# Side-chain swaps in a minibinder against phospholipase D

The target was a bacterial phospholipase D. Its site consisted of a strand available for backbone pairing and a largely hydrophobic surface beside it, formed by another strand and nearby helices.

Target sequence: MRKAFHLSIFLLALFLAPPAGAGQALSCKVKAGFHSEGSIGDAVTQEIRQARSTVLLALYGFDNRALAEELAKIAGRGVSVSVKIDAAKSKDKKESRIVEFLKTSGVRVAPVAPEGRNHNKFAVIDQAKVITGSYNWTLKAEKNWENVLILDCPELAAMYAKEWEAIR

Starting minibinder, 87 residues: MTDDEYDALSLEEQLEVVWEFVLEAAREHLERTGSPEVAEYDISLTPNPDGSISPDGNHPIYTLVITGPDDPDRPLNDPFRRWLRRR

Modelled complex:
């Protein structure tokens, strides 16, 4: 069961990678964590605050105002922030308020409607870092048992950015 | 999974296996230390310098190095291979 969840995330990330380029070295610094008293939300916040140039987000649920305010702050200092959110979920009362706030704060927000759902929960930061795992950007996720990987790995970030571009 | 089966996986597939190990190792580390935060790892995959190629001919064979938070000077490669074989 957990293997199928991880396979879905990584299979989507790597289907654009060229086979011939697979011989290059890959080096990652990885932070791995689990929910314990809200620590995943704090780890995500710290990574967002460190963004210098770009943030690409692919999210299912997003109703956490504190995280939206962090995105607004970095956008206010010139970081390019783009969010793809599940179209159906974005119409929920809580999510629609977040979408409206982000748009007025200089964040690009696009509702996306694949044949299923955009069930992703990943960020690509500065073309170098990936945040992924089970953590939705919701207040409920602060109370759930979740997992997170924060991967400082430019090669992987490029794969996730290509996936982000393909989500429609 | 055997060592040969793992070495034949694509880079993407190898990384998925490595992430499963890292998550399991991180859970054990955080439970043991009582830390409420994340556990940190360094991971490298480097093509073998002898130019060896996977059995399917599609990619180089990689040298994996994993180091974790308990001892950054002691790679987790042997624990990783033992864990892999139990799967």
């Amino acid at each position: 069961m957990r293997k199928a969840f991880h396979l879905s995330i990584f299979l989507l990330a790597l289907f654009l990678a060229p086979p011939a380029g697979a011989g290059q070295a890959l080096s990652c610094k990885v932070k791995a964590g689990f929910h314990s008293e809200g620590s995943i939300g704090d780890a995500v916040t710290q990574e967002i605050r460190q963004a210098r140039s770009t943030v690409l987000l692919a999210l299912y649920g997003f109703d956490n105002r504190a995280l939206a305010e962090e995105l607004a702050k970095i956008a206010g200092r010139g970081v390019s922030v783009s969010v793809k959110i599940d179209a159906a979920k974005s119409k929920d009362k809580k999510e629609s308020r977040i979408v409206e706030f982000l748009k007025t704060s200089g964040v690009r927000v696009a509702p996306v409607a694949p044949e299923g759902r955009n069930h992703n929960k990943f960020a690509v930061i500065d073309q170098a870092k990936v945040i992924t795992g089970s953590y939705n950007w919701t207040l409920k996720a602060e109370k759930n048992w979740e997992n997170v990987l924060i991967l400082d790995c430019p090669e992987l970030a490029a794969m996730y950015a290509k996936e982000w571009e393909a989500i429609r | 999974m055997t060592d040969d089966e793992y070495d034949a996986l694509s880079l993407e597939e190898q990384l998925e296996v490595v992430w499963e190990f890292v998550l399991e190792a991180a859970r054990e580390h955080l439970e043991r230390t009582g830390s409420p935060e994340v556990a940190e790892y360094d991971i490298s995959l480097t093509p073998n310098p002898d130019g060896s190629i996977s059995p399917d001919g599609n990619h180089p064979i990689y040298t994996l190095v994993i180091t974790g938070p308990d001892d950054p000077d002691r790679p987790l490669n042997d624990p990783f291979r033992r864990w892999l074989r139990r799967r």

The structures, and each swap's effect on binding, were computed rather than measured. Every design was made from the best design so far and compared with it. All swaps were in the binder.

## The strand end and the loop before the strand

The first design swapped P to D at position 47, where proline ended the binder's strand against target G23, Q24 and A25. The result was a large predicted loss, with no reliable binding pose. Aspartate probably suited this uncharged loop poorly, and it lacked proline's backbone rigidity.

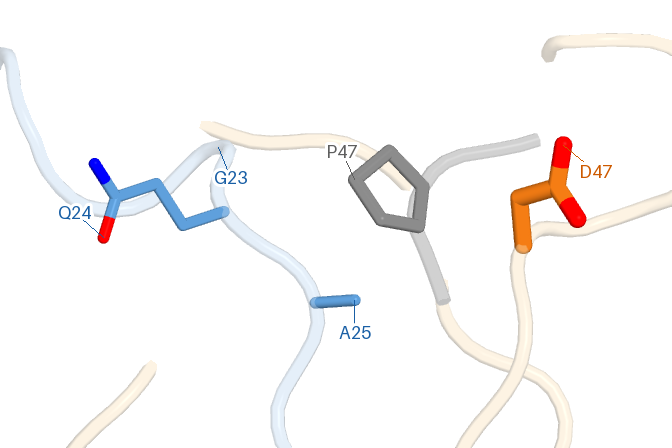
P to D at position 47, overlaid on the earlier pose, with the old side chain gray, the new one orange and target G23, Q24 and A25 blue. The close-ups each come from a single predicted structure, whose polar contacts are dashed; some don't hold up in repeat predictions, and the text doesn't count them.

Next came V to L at position 38, a loop residue resting on target K31, A32 and G33. This was predicted to be helpful and was carried forward. Leucine kept those contacts and added target V148, suggesting that its extra length reached more hydrophobic surface, although binder W19 lost contact with target C28.

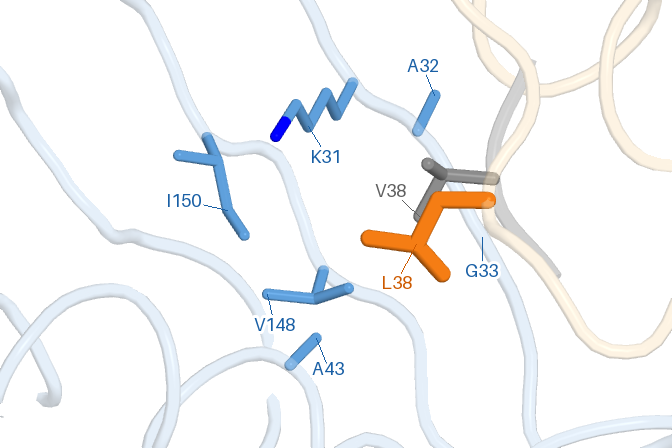
V to L at position 38, among target K31, A32, G33 and V148.

## The second helix, the strand and the loop between them

S to I at position 10 was paired with L to V at position 23. Binder S10 had no steady target contact, while L23, on the second helix, lay against target F34, N147 and L149. The pair was predicted to be very harmful, and the binder could not be placed reliably. Shorter, less helix-friendly valine may have been responsible, but neither swap was tested alone.

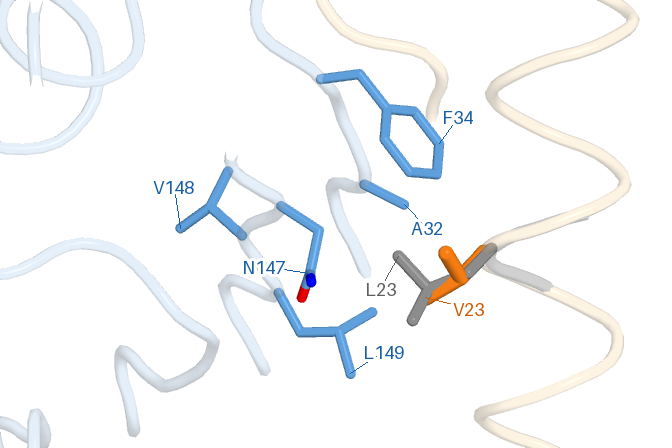
L to V at position 23, overlaid on the earlier pose near target F34, N147 and L149.

Another design combined L to N at position 38 with Y to V at position 41. The leucine had touched target K31, A32, G33 and V148, and the tyrosine's backbone had hydrogen-bonded to target V30. A large predicted loss followed, without a dependable pose. Polar asparagine plausibly fitted the leucine's niche badly, though losing the aromatic ring could also have mattered.

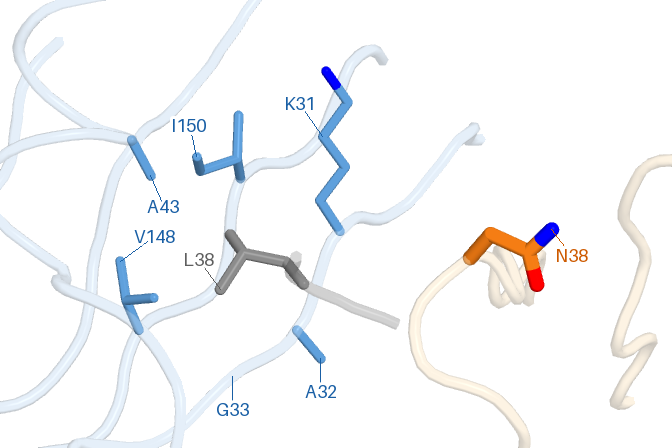
L to N at position 38, overlaid on the earlier pose near target A32 and V148.

L to R at position 38 altered the same niche, alongside L to Q at position 45, where leucine had both packed against target L26 and paired with its backbone. This too was predicted to be very harmful. No trustworthy complex emerged, perhaps because two hydrophobic contact residues had become polar.

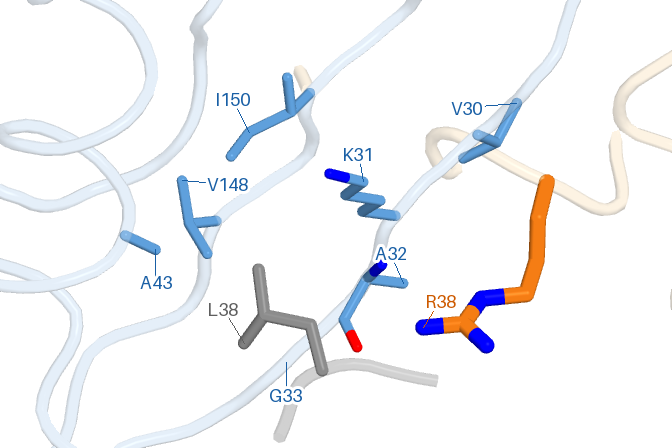
L to R at position 38, overlaid on the earlier pose near target K31, V148 and I150.

S to D at position 35 changed a loop residue that only grazed target E37. The predicted loss was large, and the pose became uncertain. Repulsion from that glutamate or an altered loop shape was possible, but so faint a contact hardly explained the effect.

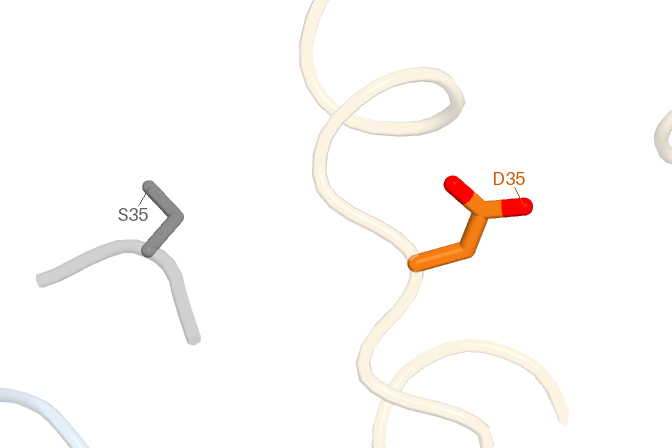
S to D at position 35, overlaid on the earlier pose, with no target residue close enough to draw.

On the binder's strand, D to R at position 42 replaced the salt-bridge partner of target K29. The swap was predicted to be harmful. Arginine still lay against the lysine, so an attraction had probably become a repulsion between positive charges.

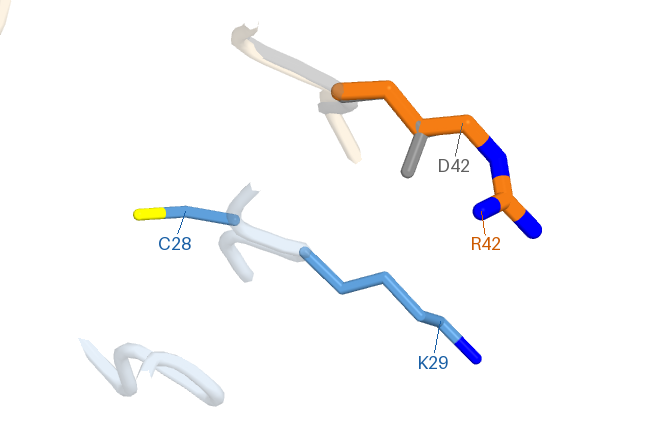
D to R at position 42, beside target C28 and K29.

P to R at position 36 came with E to K at position 40. The proline had brushed target E37 and G38, and the glutamate had rested on target K31. Together they gave a large predicted loss and no reliable pose. Placing lysine beside lysine, or loosening the loop, could have contributed.

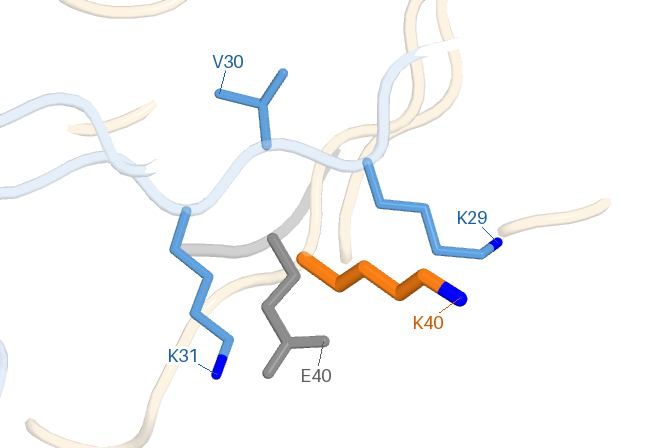
E to K at position 40, overlaid on the earlier pose near target K29, V30 and K31.

On the helix, L to A at position 23 accompanied A to M at position 26. The leucine had covered target F34, N147 and L149, and the alanine had met target A32. The design was predicted to be very harmful, and its placement was uncertain. One swap may have left a hollow while the other crowded a tight spot.

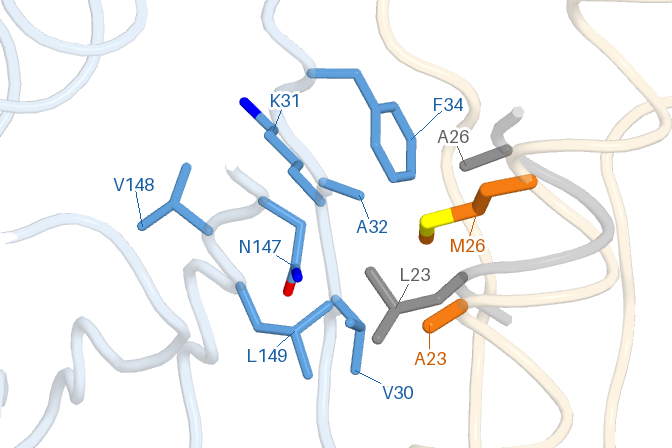
L to A at position 23 and A to M at position 26, near target A32, F34 and L149.

The next swaps were L to Y at position 30 and A to R at position 39. The leucine had skimmed target A32, G33, F34 and E37, while the alanine had paired with the backbone of target A32. Predicted binding was about unchanged, and neither was kept. Tyrosine reached target H35 and W145, and arginine preserved the backbone bond, but binder L23 lost target N147, possibly offsetting the added packing.

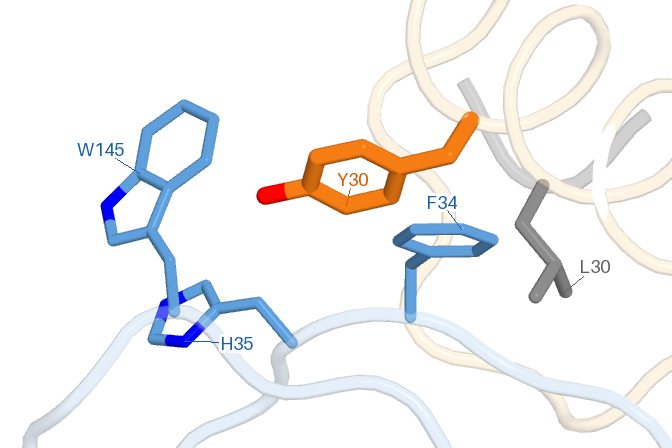
L to Y at position 30 near target F34, H35 and W145, with the old binder overlaid on the new pose.

In the loop, G to P at position 34 joined S to Y at position 35. The glycine had lacked a steady partner, and the serine had just reached target E37. A large predicted loss resulted, with no credible pose. A rigid proline or bulky tyrosine may have distorted the turn toward the strand.

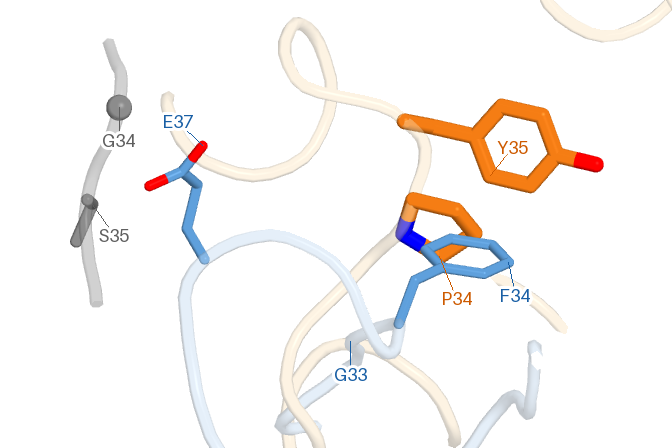
G to P at position 34 and S to Y at position 35, overlaid on the earlier pose near target G33, F34 and E37.

## The hydrophobic face and the paired strands

W to F at position 19 was combined with G to K at position 34. The tryptophan had covered target V30, L149, L151 and L156, whereas the glycine had no lasting contact. The pair was predicted to be harmless but was not retained. Phenylalanine kept all those partners except L149, so a smaller ring apparently sufficed, and lysine found no steady partner. Binder P36 gained a backbone hydrogen bond to target S39, while contacts from the helix to target N147 and A32 lapsed.

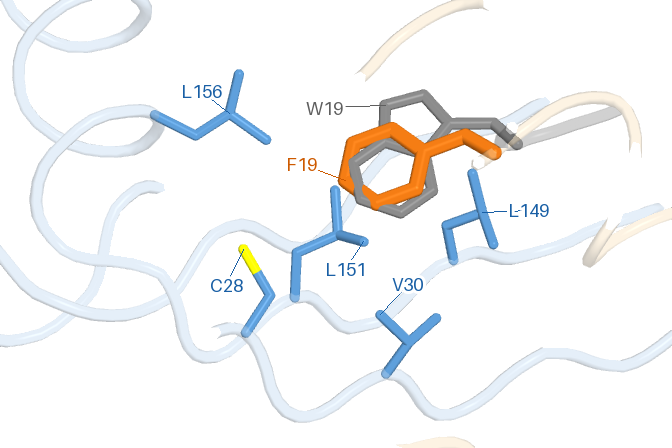
W to F at position 19, facing target V30, L149, L151 and L156.

E to K at position 12 came with Y to F at position 41. The glutamate had touched target M159, and the tyrosine had paired with the backbone of target V30. This brought a predicted gain, and both swaps were kept. Lysine only grazed target E163, phenylalanine retained the backbone bond, and binder P60 reached target A22. Weak charge attraction or a less polar ring might have helped, but their shares could not be separated.

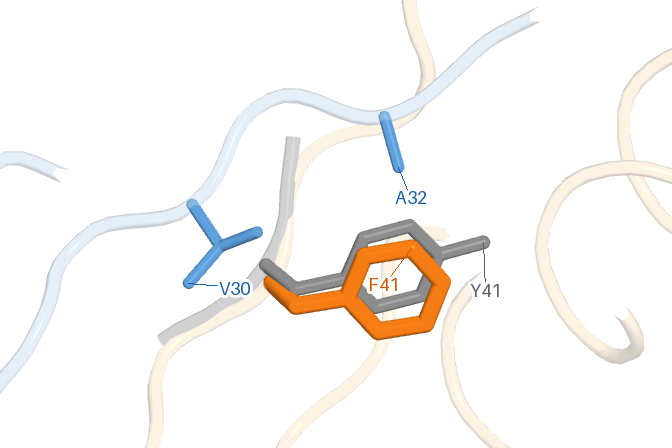
Y to F at position 41, beside target V30 and A32.

I to V at position 43 was tried with R to D at position 82. The isoleucine had paired with the backbone of target C28 and packed against V30, while the arginine, on the third helix, had no steady target contact. The pair was predicted to be helpful and became the best design so far. Valine kept both interactions, and binder W19, F41 and S44 picked up target C28, A32 and S27, respectively. The smaller side chain may have let its neighbors settle closer, although a charge effect from binder D82, still without a contact, remained possible.

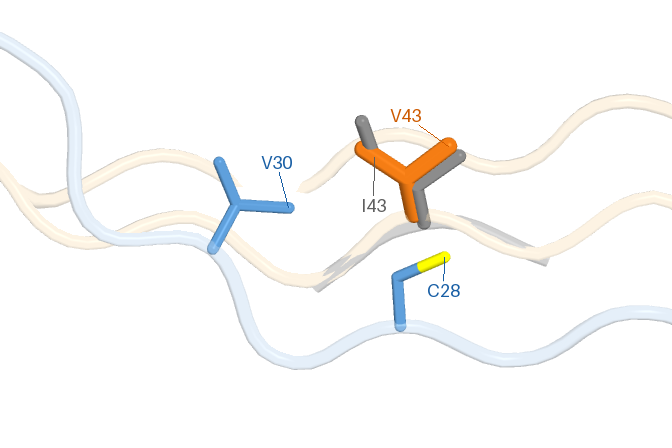
I to V at position 43, against target C28 and V30.

W to L at position 19 accompanied L to G at position 30. The tryptophan had spanned target C28, V30, L149, L151 and L156, and the leucine had lightly touched target A32, G33 and F34. A predicted loss followed. Binder L19 reached only target L149 and L151, G30 had no steady partner, and binder V43 lost target V30. Thinner packing or a helix weakened by glycine probably outweighed new contacts elsewhere.

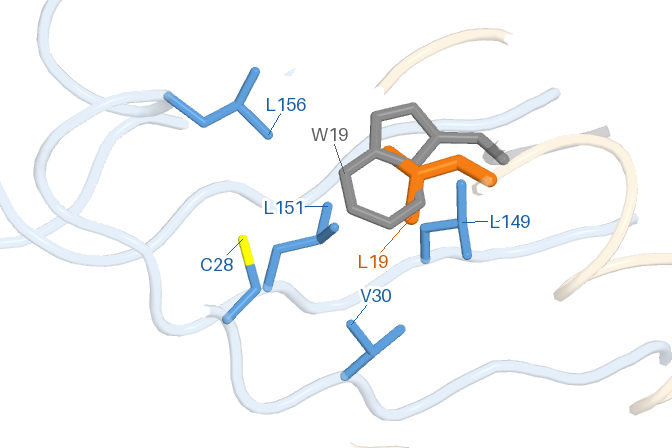
W to L at position 19, facing target C28, V30, L149, L151 and L156.

L to W at position 15 was paired with S to Y at position 44. The leucine had met target L26 and M159, and the serine target S27. These swaps were predicted to be harmful. Tryptophan added target C28 and L156 and tyrosine kept S27, but binder V43 and P60 lost target V30 and G23, respectively. The added bulk may have displaced the strand.

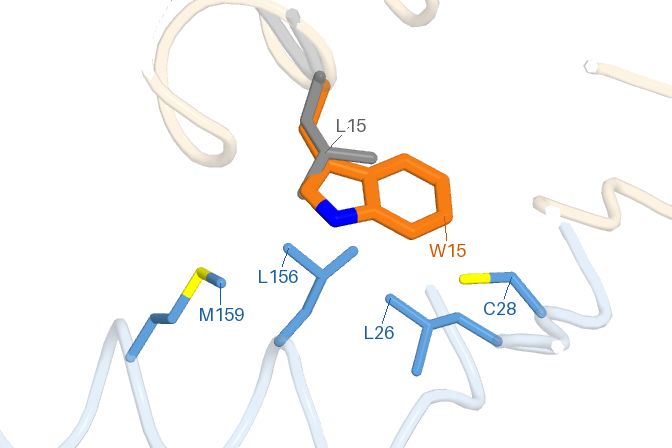
L to W at position 15, among target L26, C28, L156 and M159.

L to F at position 23 came with D to M at position 42, replacing the leucine against target F34, N147 and L149 and the aspartate bridging to target K29. The outcome was a predicted loss. Phenylalanine added target V148, and methionine touched target C28 and K29 without a salt bridge. Binder L15 lost target L26 and M159, and binder W19 lost target C28. The missing charge, or a ring lifting the helix, could have been responsible.

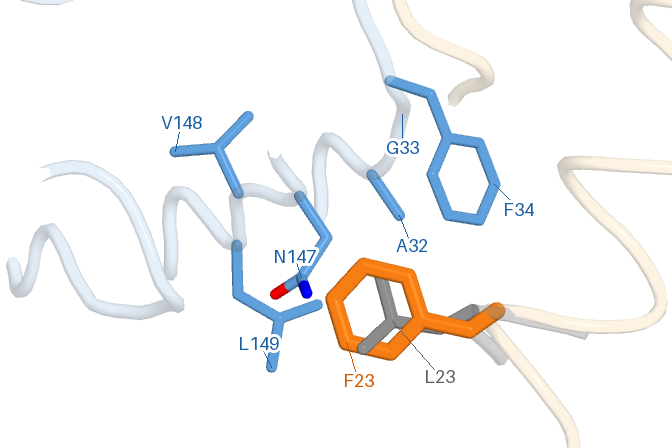
L to F at position 23, near target F34, N147, V148 and L149.

## The whole interface

The best design overall carried V to L at position 38, E to K at 12, Y to F at 41, I to V at 43 and R to D at 82. It showed a large predicted gain over the start, with a confidently modelled interface.

Final sequence: MTDDEYDALSLKEQLEVVWEFVLEAAREHLERTGSPELAEFDVSLTPNPDGSISPDGNHPIYTLVITGPDDPDRPLNDPFRDWLRRR

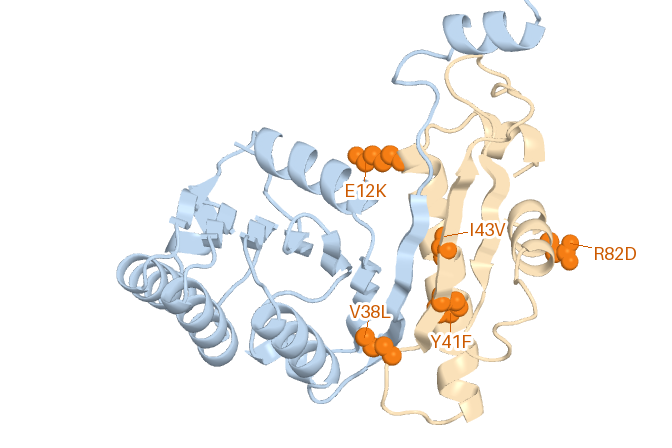
The final complex, with the target pale blue, the binder pale orange and side chains that differ from the start as orange spheres.

The predictions favored a binder strand whose backbone at positions 39, 41, 43 and 45 paired with target A32, V30, C28 and L26. Single swaps supported proline at 47, aspartate at 42 opposite target K29, and leucine at 38 reaching target V148.

Evidence from paired swaps was less certain. It favored phenylalanine at 41, compact valine at 43 and leucine at 45, beside a helix offering leucines at 15 and 23, an aromatic ring at 19 and a small residue at 26.

The predictions disfavored positive charge facing target K29 and replacement of binder S35 by aspartate. Designs with polar residues at 38 or 45, lysine at 40, or proline and tyrosine at 34 and 35 also fared badly. Larger side chains at 15 or 23 added local contacts, but those designs lost packing elsewhere and were predicted to bind less well.